Side-chain preferences of a nanobody directed at a DUF4258 domain-containing protein

A phenylalanine on one of the target's helices is the most distinctive residue of this site, lying where two loops of the starting nanobody meet. The target is a DUF4258 domain-containing protein from Clostridiaceae.

Target sequence: MIEQLAEKMIRKKINEGDFDVTEHAMARMTERKIDFNKVLDCIIKGKTVEFQTDRRINDIKVLFQEATDKKPEIYTVVAALDTPLIITVCRTKEEVWECIDNVLQRRERYKR

Starting nanobody (VHH): AVQLQASGGGFVQPGGSLRLSCAASGFDIRYYGMGWFRQAPGKEREFVSAISKTGKTKYYADSVKGRFTISRDNSKNTVYLQMNSLRAEDTATYYCAASPGSSSRSESAYWYWGQGTQVTVSS

Predicted complex (target, then binder):
């Protein structure tokens, strides 16, 4: 699927240093006291939990949860551009996300 | 602990050369754009040069173009600034810095800063 190809491309290019970070994402990391190394680990070692696709404009975003043996506390949103773009970093909210087998799943009333 | 250690400064005559090094510890520079800034006594800190995460894009202040060359060696976790044809106005403390974003001329984009190394150009 095109989404699975986007995920693989993002992980490869992030690991090679071939990516950008938005000013918004940098501001979110500062506000929420999230270390950039946790964001990198989230993408490189974490699990994909959601794709946000708009085929009309070829916009694919991939959400990666942090790699952890415990309940994931952050996820990172990355746009699947030729140079992948880290768009934002979020702390998980239990009212929006539930955790099943250490994988975040968006609750029904918040599905897009 | 995150640290950037700048070295290689010193005294040099006009027209001389110096090579600055910036060794990173506590993080992998592969994931960071790197930059050099400088501050002379009584002046604002100013941009000197920056290099992208992959090394493919390099930026220079107009005052140093053609004389300074930025480079990186990710296997040594180190960034360099080769300074040639030095002038008295290049006298300053030189700081290296790291940014998770793209390489930038703006110092506000840089999250980690070195302690600096002194360059003095005098007859």
């Amino acid at each position: 699927m095109i989404e699975q190809l986007a995920e693989k491309m993002i992980r490869k290019k992030i690991n090679e240093g071939d990516f950008d970070v938005t000013e918004h994402a940098m501001a979110r990391m500062t506000e929420r006291k999230i270390d950039f190394n946790k964001v990198l680990d989230c993408i490189i070692k974490g699990k994909t939990v959601e794709f946000q696709t708009d085929r009309r404009i070829n916009d694919i975003k991939v959400l990666f949860q942090e790699a952890t043996d415990k309940k994931p506390e952050i996820y990172t949103v990355v746009a699947a551009l030729d140079t992948p773009l880290i768009i934002t970093v979020c702390r998980t909210k239990e009212e929006v996300w539930e955790c099943i087998d250490n994988v975040l799943q968006r609750r029904e009333r918040y599905k897009r | 602990a995150v640290q950037l250690q700048a070295s290689g400064g010193g005294f040099v005559q006009p027209g001389g050369s110096l090579r600055l090094s910036c060794a990173a510890s506590g993080f992998d520079i592969r994931y960071y754009g790197m930059g050099w800034f400088r501050q002379a006594p009584g002046k604002e800190r100013e941009f000197v040069s920056a290099i992208s995460k992959t090394g493919k894009t390099k930026y220079y202040a107009d005052s140093v173009k053609g004389r300074f060359t930025i480079s990186r060696d990710n296997s040594k976790n180190t960034v360099y600034l080769q300074m040639n044809s030095l002038r008295a106005e290049d006298t300053a403390t030189y700081y290296c810095a790291a940014s998770p974003g793209s390489s930038s001329r703006s110092e506000s984009a840089y999250w980690y800063w070195g302690q600096g190394t002194q360059v003095t150009v005098s007859s």

Numbering is sequential along each chain and follows no antibody scheme. The phenylalanine, Phe36, shares the target site with nonpolar Met26, Met29 and Leu40, and with a loop from Gly17 to Val21 that carries Asp18, Phe19 and Asp20. All structures and effects on binding described here are computed predictions, presumably reasonable but never measured.

Mutant 1. R30D replaces the binder's Arg30, in CDR1, which hydrogen-bonds to the backbone of target Asn15 and rests against Glu16. Binding-wise, the R30D variant is predicted to be severely impaired. No reliable arrangement of the complex emerges, possibly because the new carboxylate is repelled by Glu16. Arg30 stays.

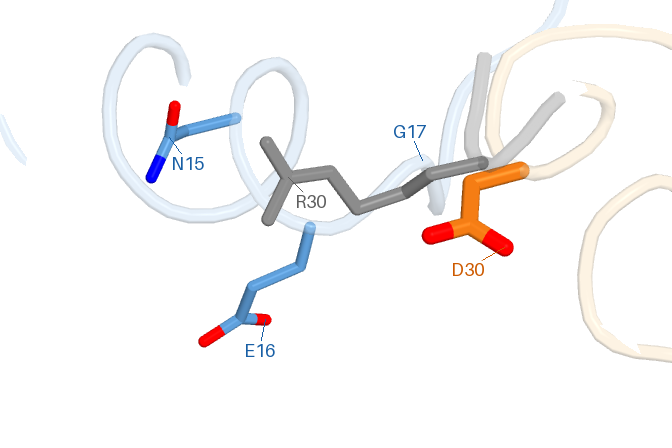
R30D beside target Asn15, Glu16 and Gly17, with the old side chain in gray, the new one in orange and the target's residues in blue. Here and below, any dashes link polar atoms that lie close in one sampled model; the description keeps to bonds found in a majority of the models.

Mutant 2. Y31L alters the next CDR1 residue, Tyr31, whose ring lies against target Asn15, Phe19 and Leu40. The swap is expected to leave the binder far less able to bind. The nanobody can no longer be placed with confidence, which suggests that a branched aliphatic chain cannot stand in for a flat ring here. The swap is dropped.

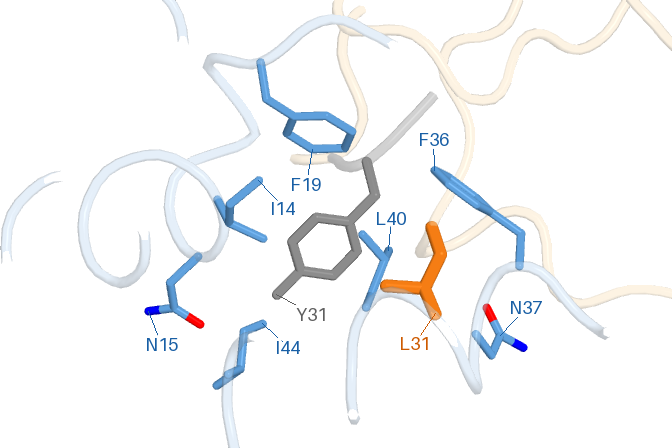
Y31L among target residues including Asn15, Phe19, Phe36 and Leu40.

Mutant 3. P100Y puts tyrosine in place of CDR3's Pro100, which contacts target Phe36. Once it is made, the binder is predicted to grip more loosely than the best design so far, still the starting sequence. Its position on the target becomes uncertain. Proline may suit this spot by being compact or by restraining the loop, and it is kept.

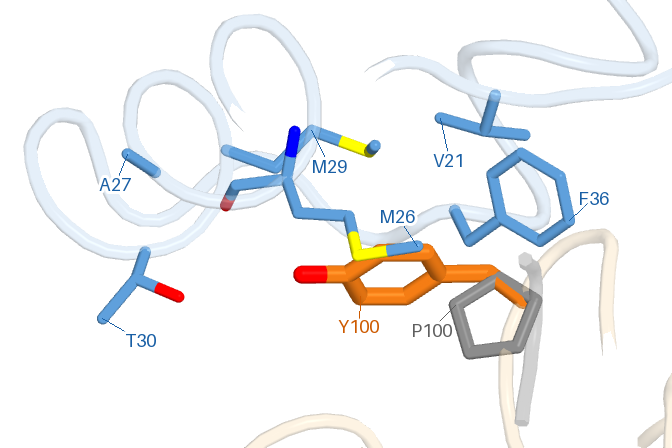
P100Y with nearby target residues including Met26, Met29 and Phe36.

Mutant 4. W111M exchanges Trp111, a CDR3 residue that leans on target Met29. In binding terms, the variant is computed to be essentially unchanged. Met111 still meets Met29, so a long, flexible nonpolar chain appears adequate. Elsewhere, binder Gly26, Lys53 and Tyr112 gain hydrogen bonds to target Asn37, Phe19 and Asp35, respectively, while binder Arg30 loses its bond to Asn15 and Thr54 leaves Asp18. Trp111 is retained.

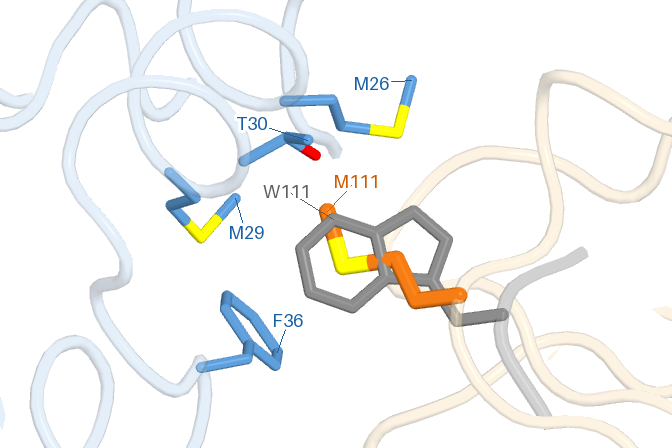
W111M near target Met26, Met29, Thr30 and Phe36.

Mutant 5. Y31F removes the hydroxyl from binder Tyr31, the ring against target Asn15, Phe19 and Leu40. The variant is modelled as better able to bind. Phe31 touches the same residues, so the contacts do not explain the gain, although they imply that the hydroxyl is dispensable. This becomes the best design so far.

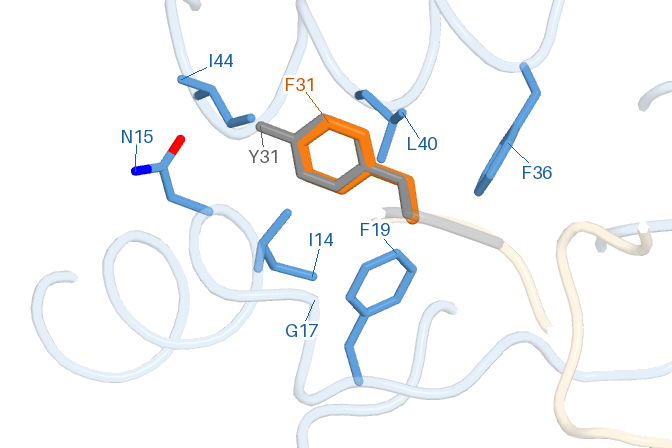
Y31F with target neighbours including Asn15, Phe19 and Leu40.

Mutant 6. S102H changes Ser102 of CDR3, which hydrogen-bonds to target Asp20 through both backbone and side chain. With this swap, the binder is expected to hold the target far more loosely than the best design so far does. No dependable binding geometry is found, perhaps because an imidazole ring is too bulky so close to the target loop. Serine remains.

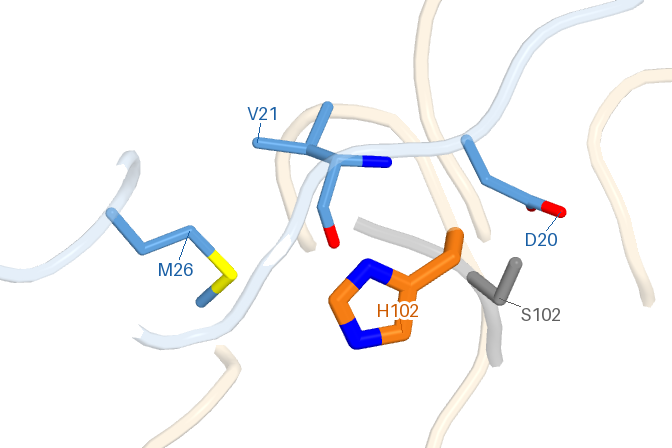
S102H beside target Asp20, Val21 and Met26.

Mutant 7. F31N substitutes a small amide for binder Phe31, which contacts target Asn15, Phe19 and Leu40. Predicted binding is greatly impaired. The complex has no well-defined structure, and the likely reason is that asparagine offers this largely nonpolar patch neither the area nor the hydrophobicity of a ring. Phe31 is kept.

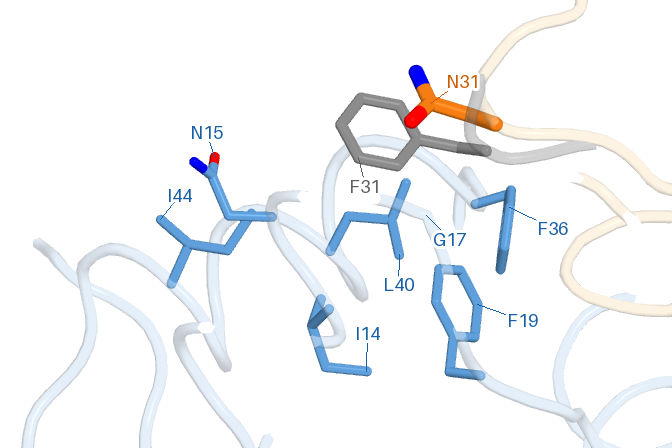
F31N among target residues including Asn15, Phe19 and Leu40.

Mutant 8. T54R lengthens Thr54, a CDR2 residue resting on target Asp18, and gives it a positive charge. The variant is expected to be less able to bind. Arg54 touches target Gly17 and Asp18 but forms no salt bridge, and binder Ser102 loses its backbone hydrogen bond to Asp20. Accommodating the long chain may shift the binder along the target loop, and the swap is set aside.

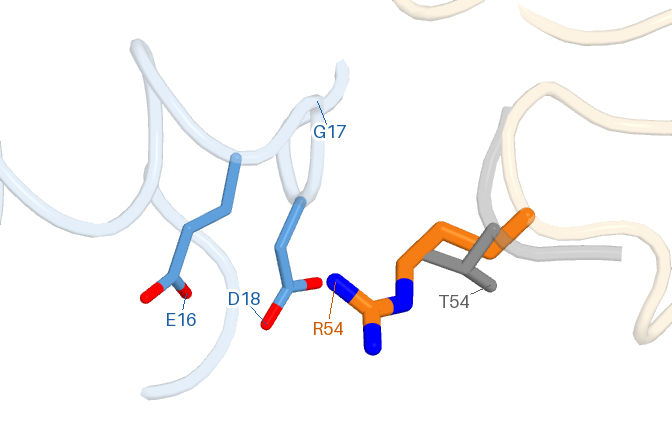
T54R next to target Glu16, Gly17 and Asp18.

Mutant 9. K53N shortens CDR2's Lys53, which lies along target Gly17 and Phe19. Once it is made, the modelled grip is looser than that of the best design so far. Asn53 hydrogen-bonds to the backbone of both residues, binder Phe31 reaches Gly17, and binder Trp111 trades target Met26 for Phe36. However, binder Ser102 again loses its backbone bond to Asp20. The new bonds apparently do not repay what is lost, so Lys53 stays.

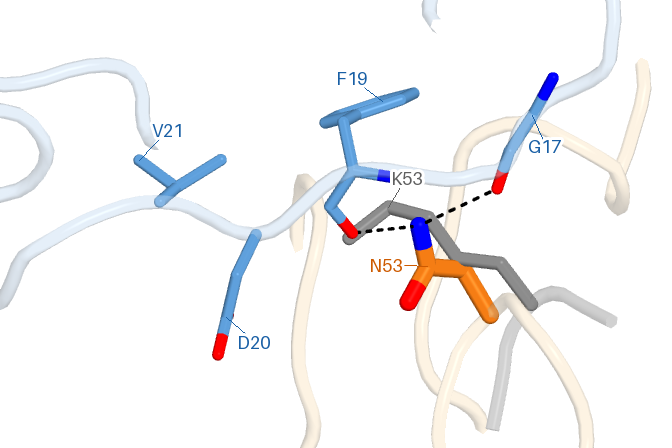
K53N beside target Gly17, Phe19, Asp20 and Val21.

Mutant 10. W111T places threonine at binder Trp111, which now contacts target Met26 and Met29. Binding-wise, the variant is predicted to be impaired. Thr111 makes no lasting contact and binder Pro100 loses Met26, although binder Tyr112 gains a hydrogen bond to target Asp35. Since methionine is tolerated here, threonine is probably too short or too polar to engage the patch. Tryptophan is kept.

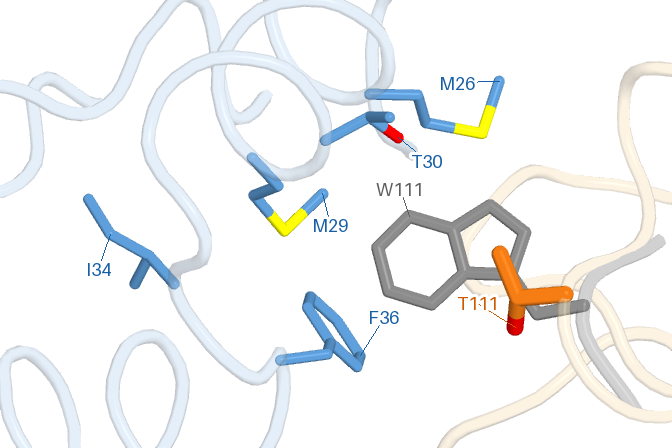
W111T with target residues including Met26, Met29 and Phe36.

Mutant 11. K53W introduces an indole where binder Lys53 meets target Gly17 and Phe19. The swap is computed to leave the binder much less able to bind. No trustworthy placement results. A broad, rigid ring may not fit where a slender chain does, and, like asparagine, it removes a positive charge beside an acidic loop. Lys53 remains.

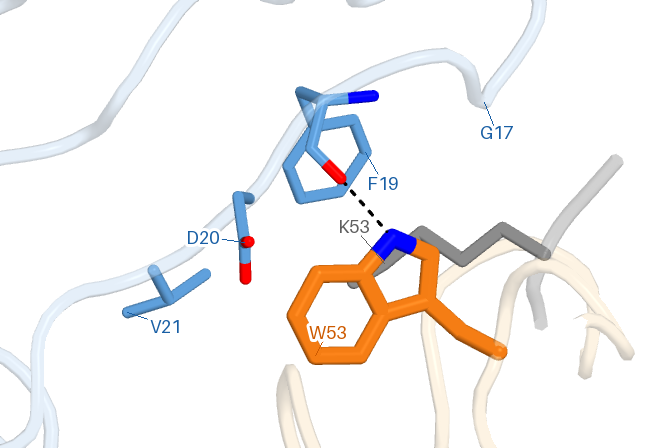
K53W near target Gly17, Phe19, Asp20 and Val21.

Mutant 12. G101R adds a side chain to Gly101 of CDR3, which only grazes target Asp20, Val21 and Met26. Once it is made, the binder is predicted to grip more tightly than the best design so far. Arg101 hydrogen-bonds to the Val21 backbone, lies against Glu23 and Met26, and forms a salt bridge with Glu23. Binder Lys53 loses Gly17, and the Ser102 side chain loses its bond to Asp20. The added contacts may outweigh these losses, though none can be singled out, and replacing glycine may also steady the loop. G101R is carried forward with Y31F.

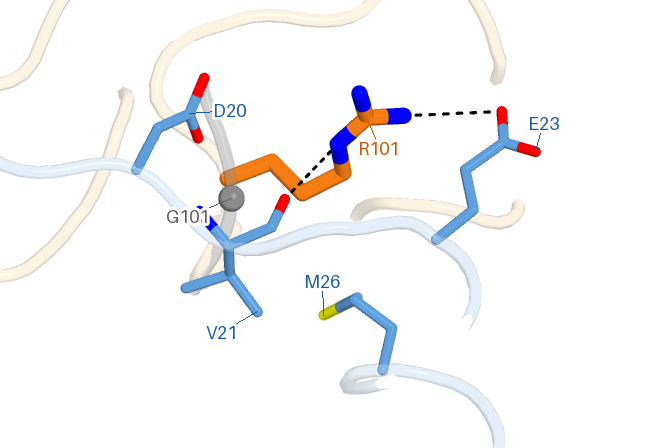
G101R with target Asp20, Val21, Glu23 and Met26.

Mutant 13. S102N replaces binder Ser102, which now hydrogen-bonds to the backbone of target Phe19 and, through its own backbone, to Asp20. In binding terms, the variant is predicted to be improved. Asn102 preserves these bonds and also presses against Asp20, while binder Lys53 regains Gly17 and forms a salt bridge with Asp20. A modest amide seems to fill the space without the crowding suspected for histidine. The swap joins the best design so far.

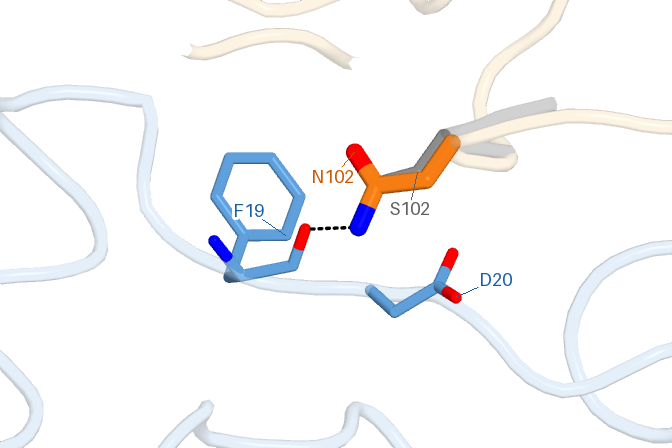
S102N beside target Phe19 and Asp20.

Mutant 14. F31Y restores the hydroxyl to binder Phe31, still against target Asn15, Phe19 and Leu40. The variant is expected to be about as able to bind as before. Tyr31 makes the same contacts. The earlier advantage of phenylalanine may therefore depend on the rest of the interface, with the aromatic ring as the consistent preference. Phe31 stays.

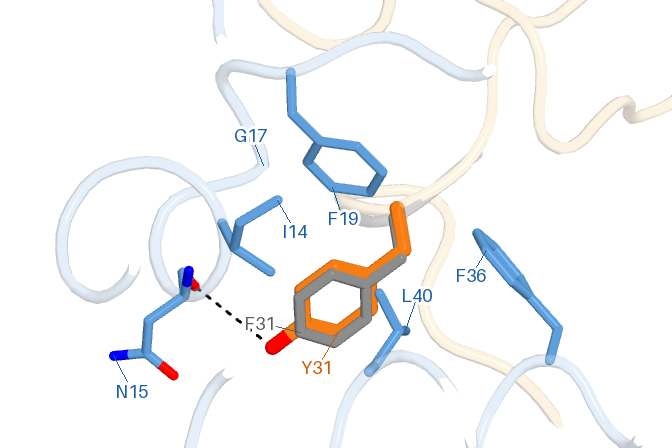
F31Y among target residues including Asn15, Phe19 and Leu40.

Mutant 15. R30Q neutralizes binder Arg30, which bonds to the backbone of target Asn15 and touches Glu16. With this swap, the computed grip is about as tight as that of the best design so far. Gln30 keeps these contacts and adds a hydrogen bond to the Glu16 backbone, while binder Phe31 loses Asn15. A long hydrogen-bond donor seems sufficient, with or without a positive charge. Arg30 is retained.

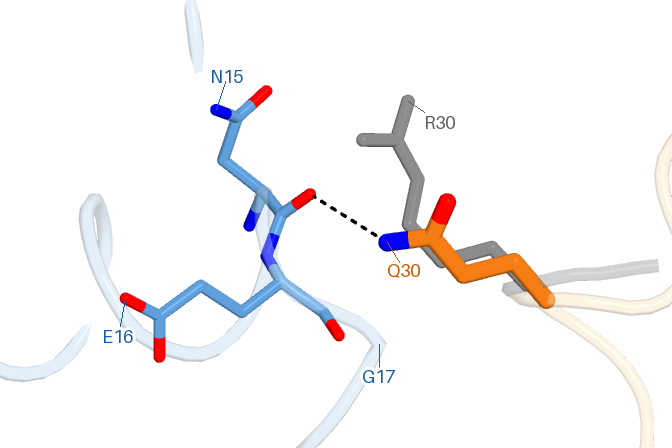
R30Q next to target Asn15, Glu16 and Gly17.

Mutant 16. S104A trims Ser104, a CDR3 residue with no persistent target contact. Predicted binding is essentially unchanged. Ala104 also stays clear of the target, so the hydroxyl probably contributes little. The swap is not adopted.

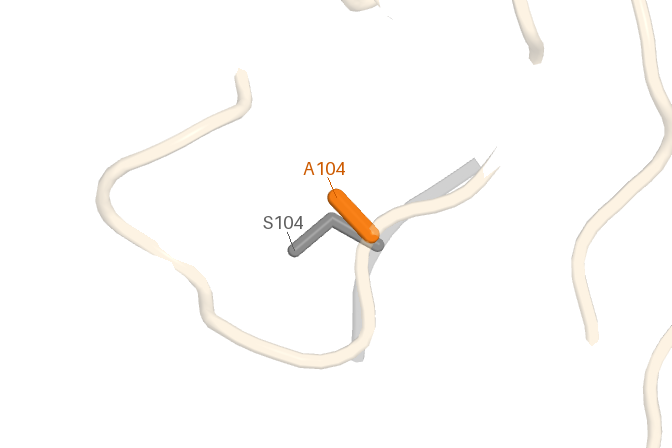
S104A, with no target residue near enough to be drawn.

Mutant 17. S99D places a carboxylate at CDR3's Ser99, which just brushes target Met26. The swap is predicted to leave the binder far less able to bind. The model settles on no convincing complex, and so slight an original contact does not explain why. A charge may be costly beside the methionine, or it may disturb the shape of CDR3. Ser99 stays.

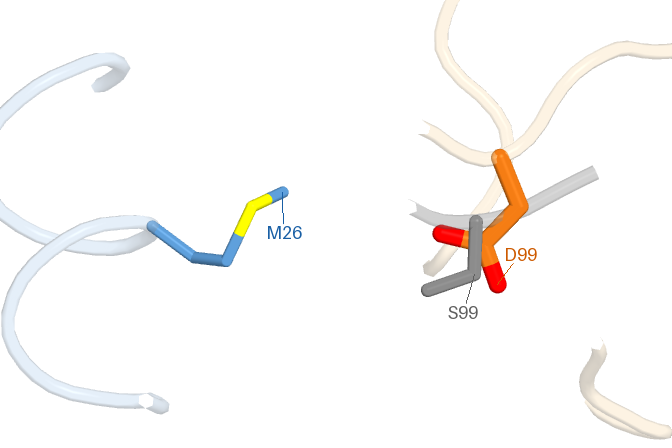
S99D near target Met26.

Mutant 18. K58T changes Lys58, a CDR2 residue that does not consistently reach the target. Once it is made, the binder is expected to hold on about as tightly as the best design so far. Thr58 finds no partner either, as suits a position outside the interface. Lysine is kept.

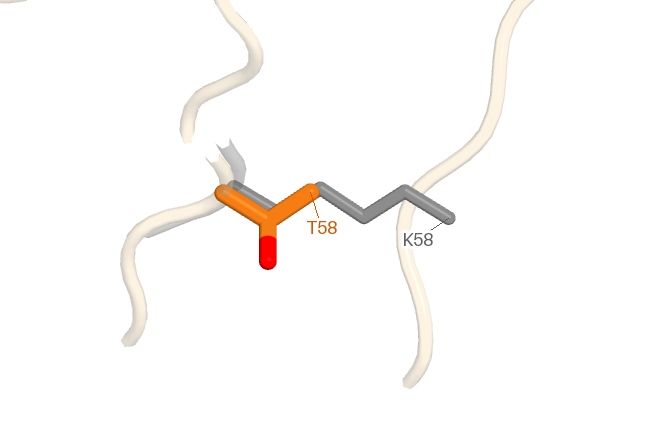
K58T, with no target residue within drawing distance.

Mutant 19. R101S shortens binder Arg101, which bonds to the backbone of target Val21, contacts Val21, Glu23 and Met26, and pairs with the charge of Glu23. Binding-wise, the variant is modelled as about the same. Ser101 keeps only Met26, while binder Pro100 gains Val21 and Trp111 loses Phe36. With Asn102 present, the salt bridge thus appears dispensable, and the earlier gain may owe more to contact with Met26 or to the removal of a flexible glycine. Arg101 remains.

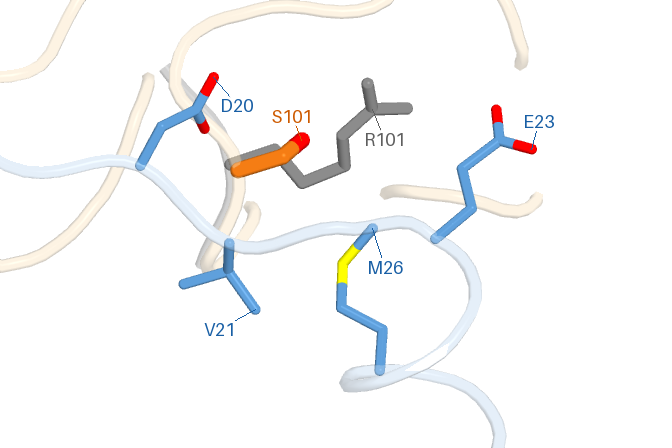
R101S with target Asp20, Val21, Glu23 and Met26.

The best design overall combines Y31F, G101R and S102N. It is predicted to bind far better than the starting nanobody, and its interface is modelled with confidence.

Final sequence: AVQLQASGGGFVQPGGSLRLSCAASGFDIRFYGMGWFRQAPGKEREFVSAISKTGKTKYYADSVKGRFTISRDNSKNTVYLQMNSLRAEDTATYYCAASPRNSSRSESAYWYWGQGTQVTVSS

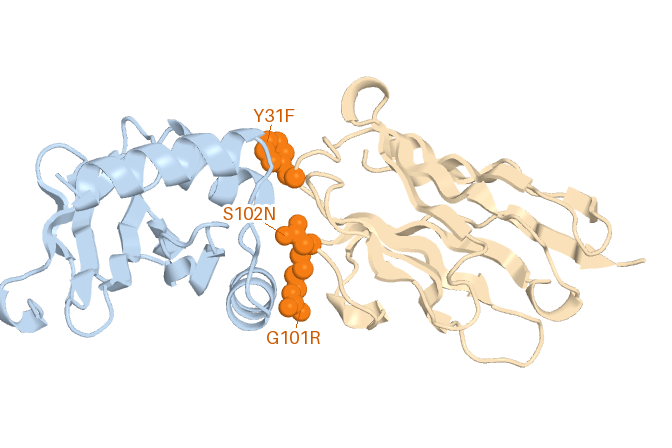
The whole final complex, with the target in pale blue, the binder in pale orange and the side chains changed by Y31F, G101R and S102N as orange spheres.

The predictions favor a binder that covers the target's nonpolar residues while hydrogen-bonding along its acidic loop. For the nonpolar surface, they favor an aromatic ring at binder position 31 against target Phe19 and Leu40, proline at 100 against Met26 and Phe36, and a large hydrophobic residue, tryptophan or methionine, at 111 against Met29. In and around the loop, they favor a long donor such as arginine or glutamine at binder position 30 for the Asn15 backbone, lysine at 53 and asparagine at 102 for Phe19 and Asp20, and threonine over arginine at 54 beside Asp18. At binder position 101, arginine is preferred to glycine, although serine serves about as well in the final setting. Positions 58 and 104 appear indifferent to the swaps tried.

The same predictions argue against aspartate at binder positions 30 and 99, bulky rings at 53, 100 and 102, loss of the ring at 31, and short polar side chains at 53 and 111.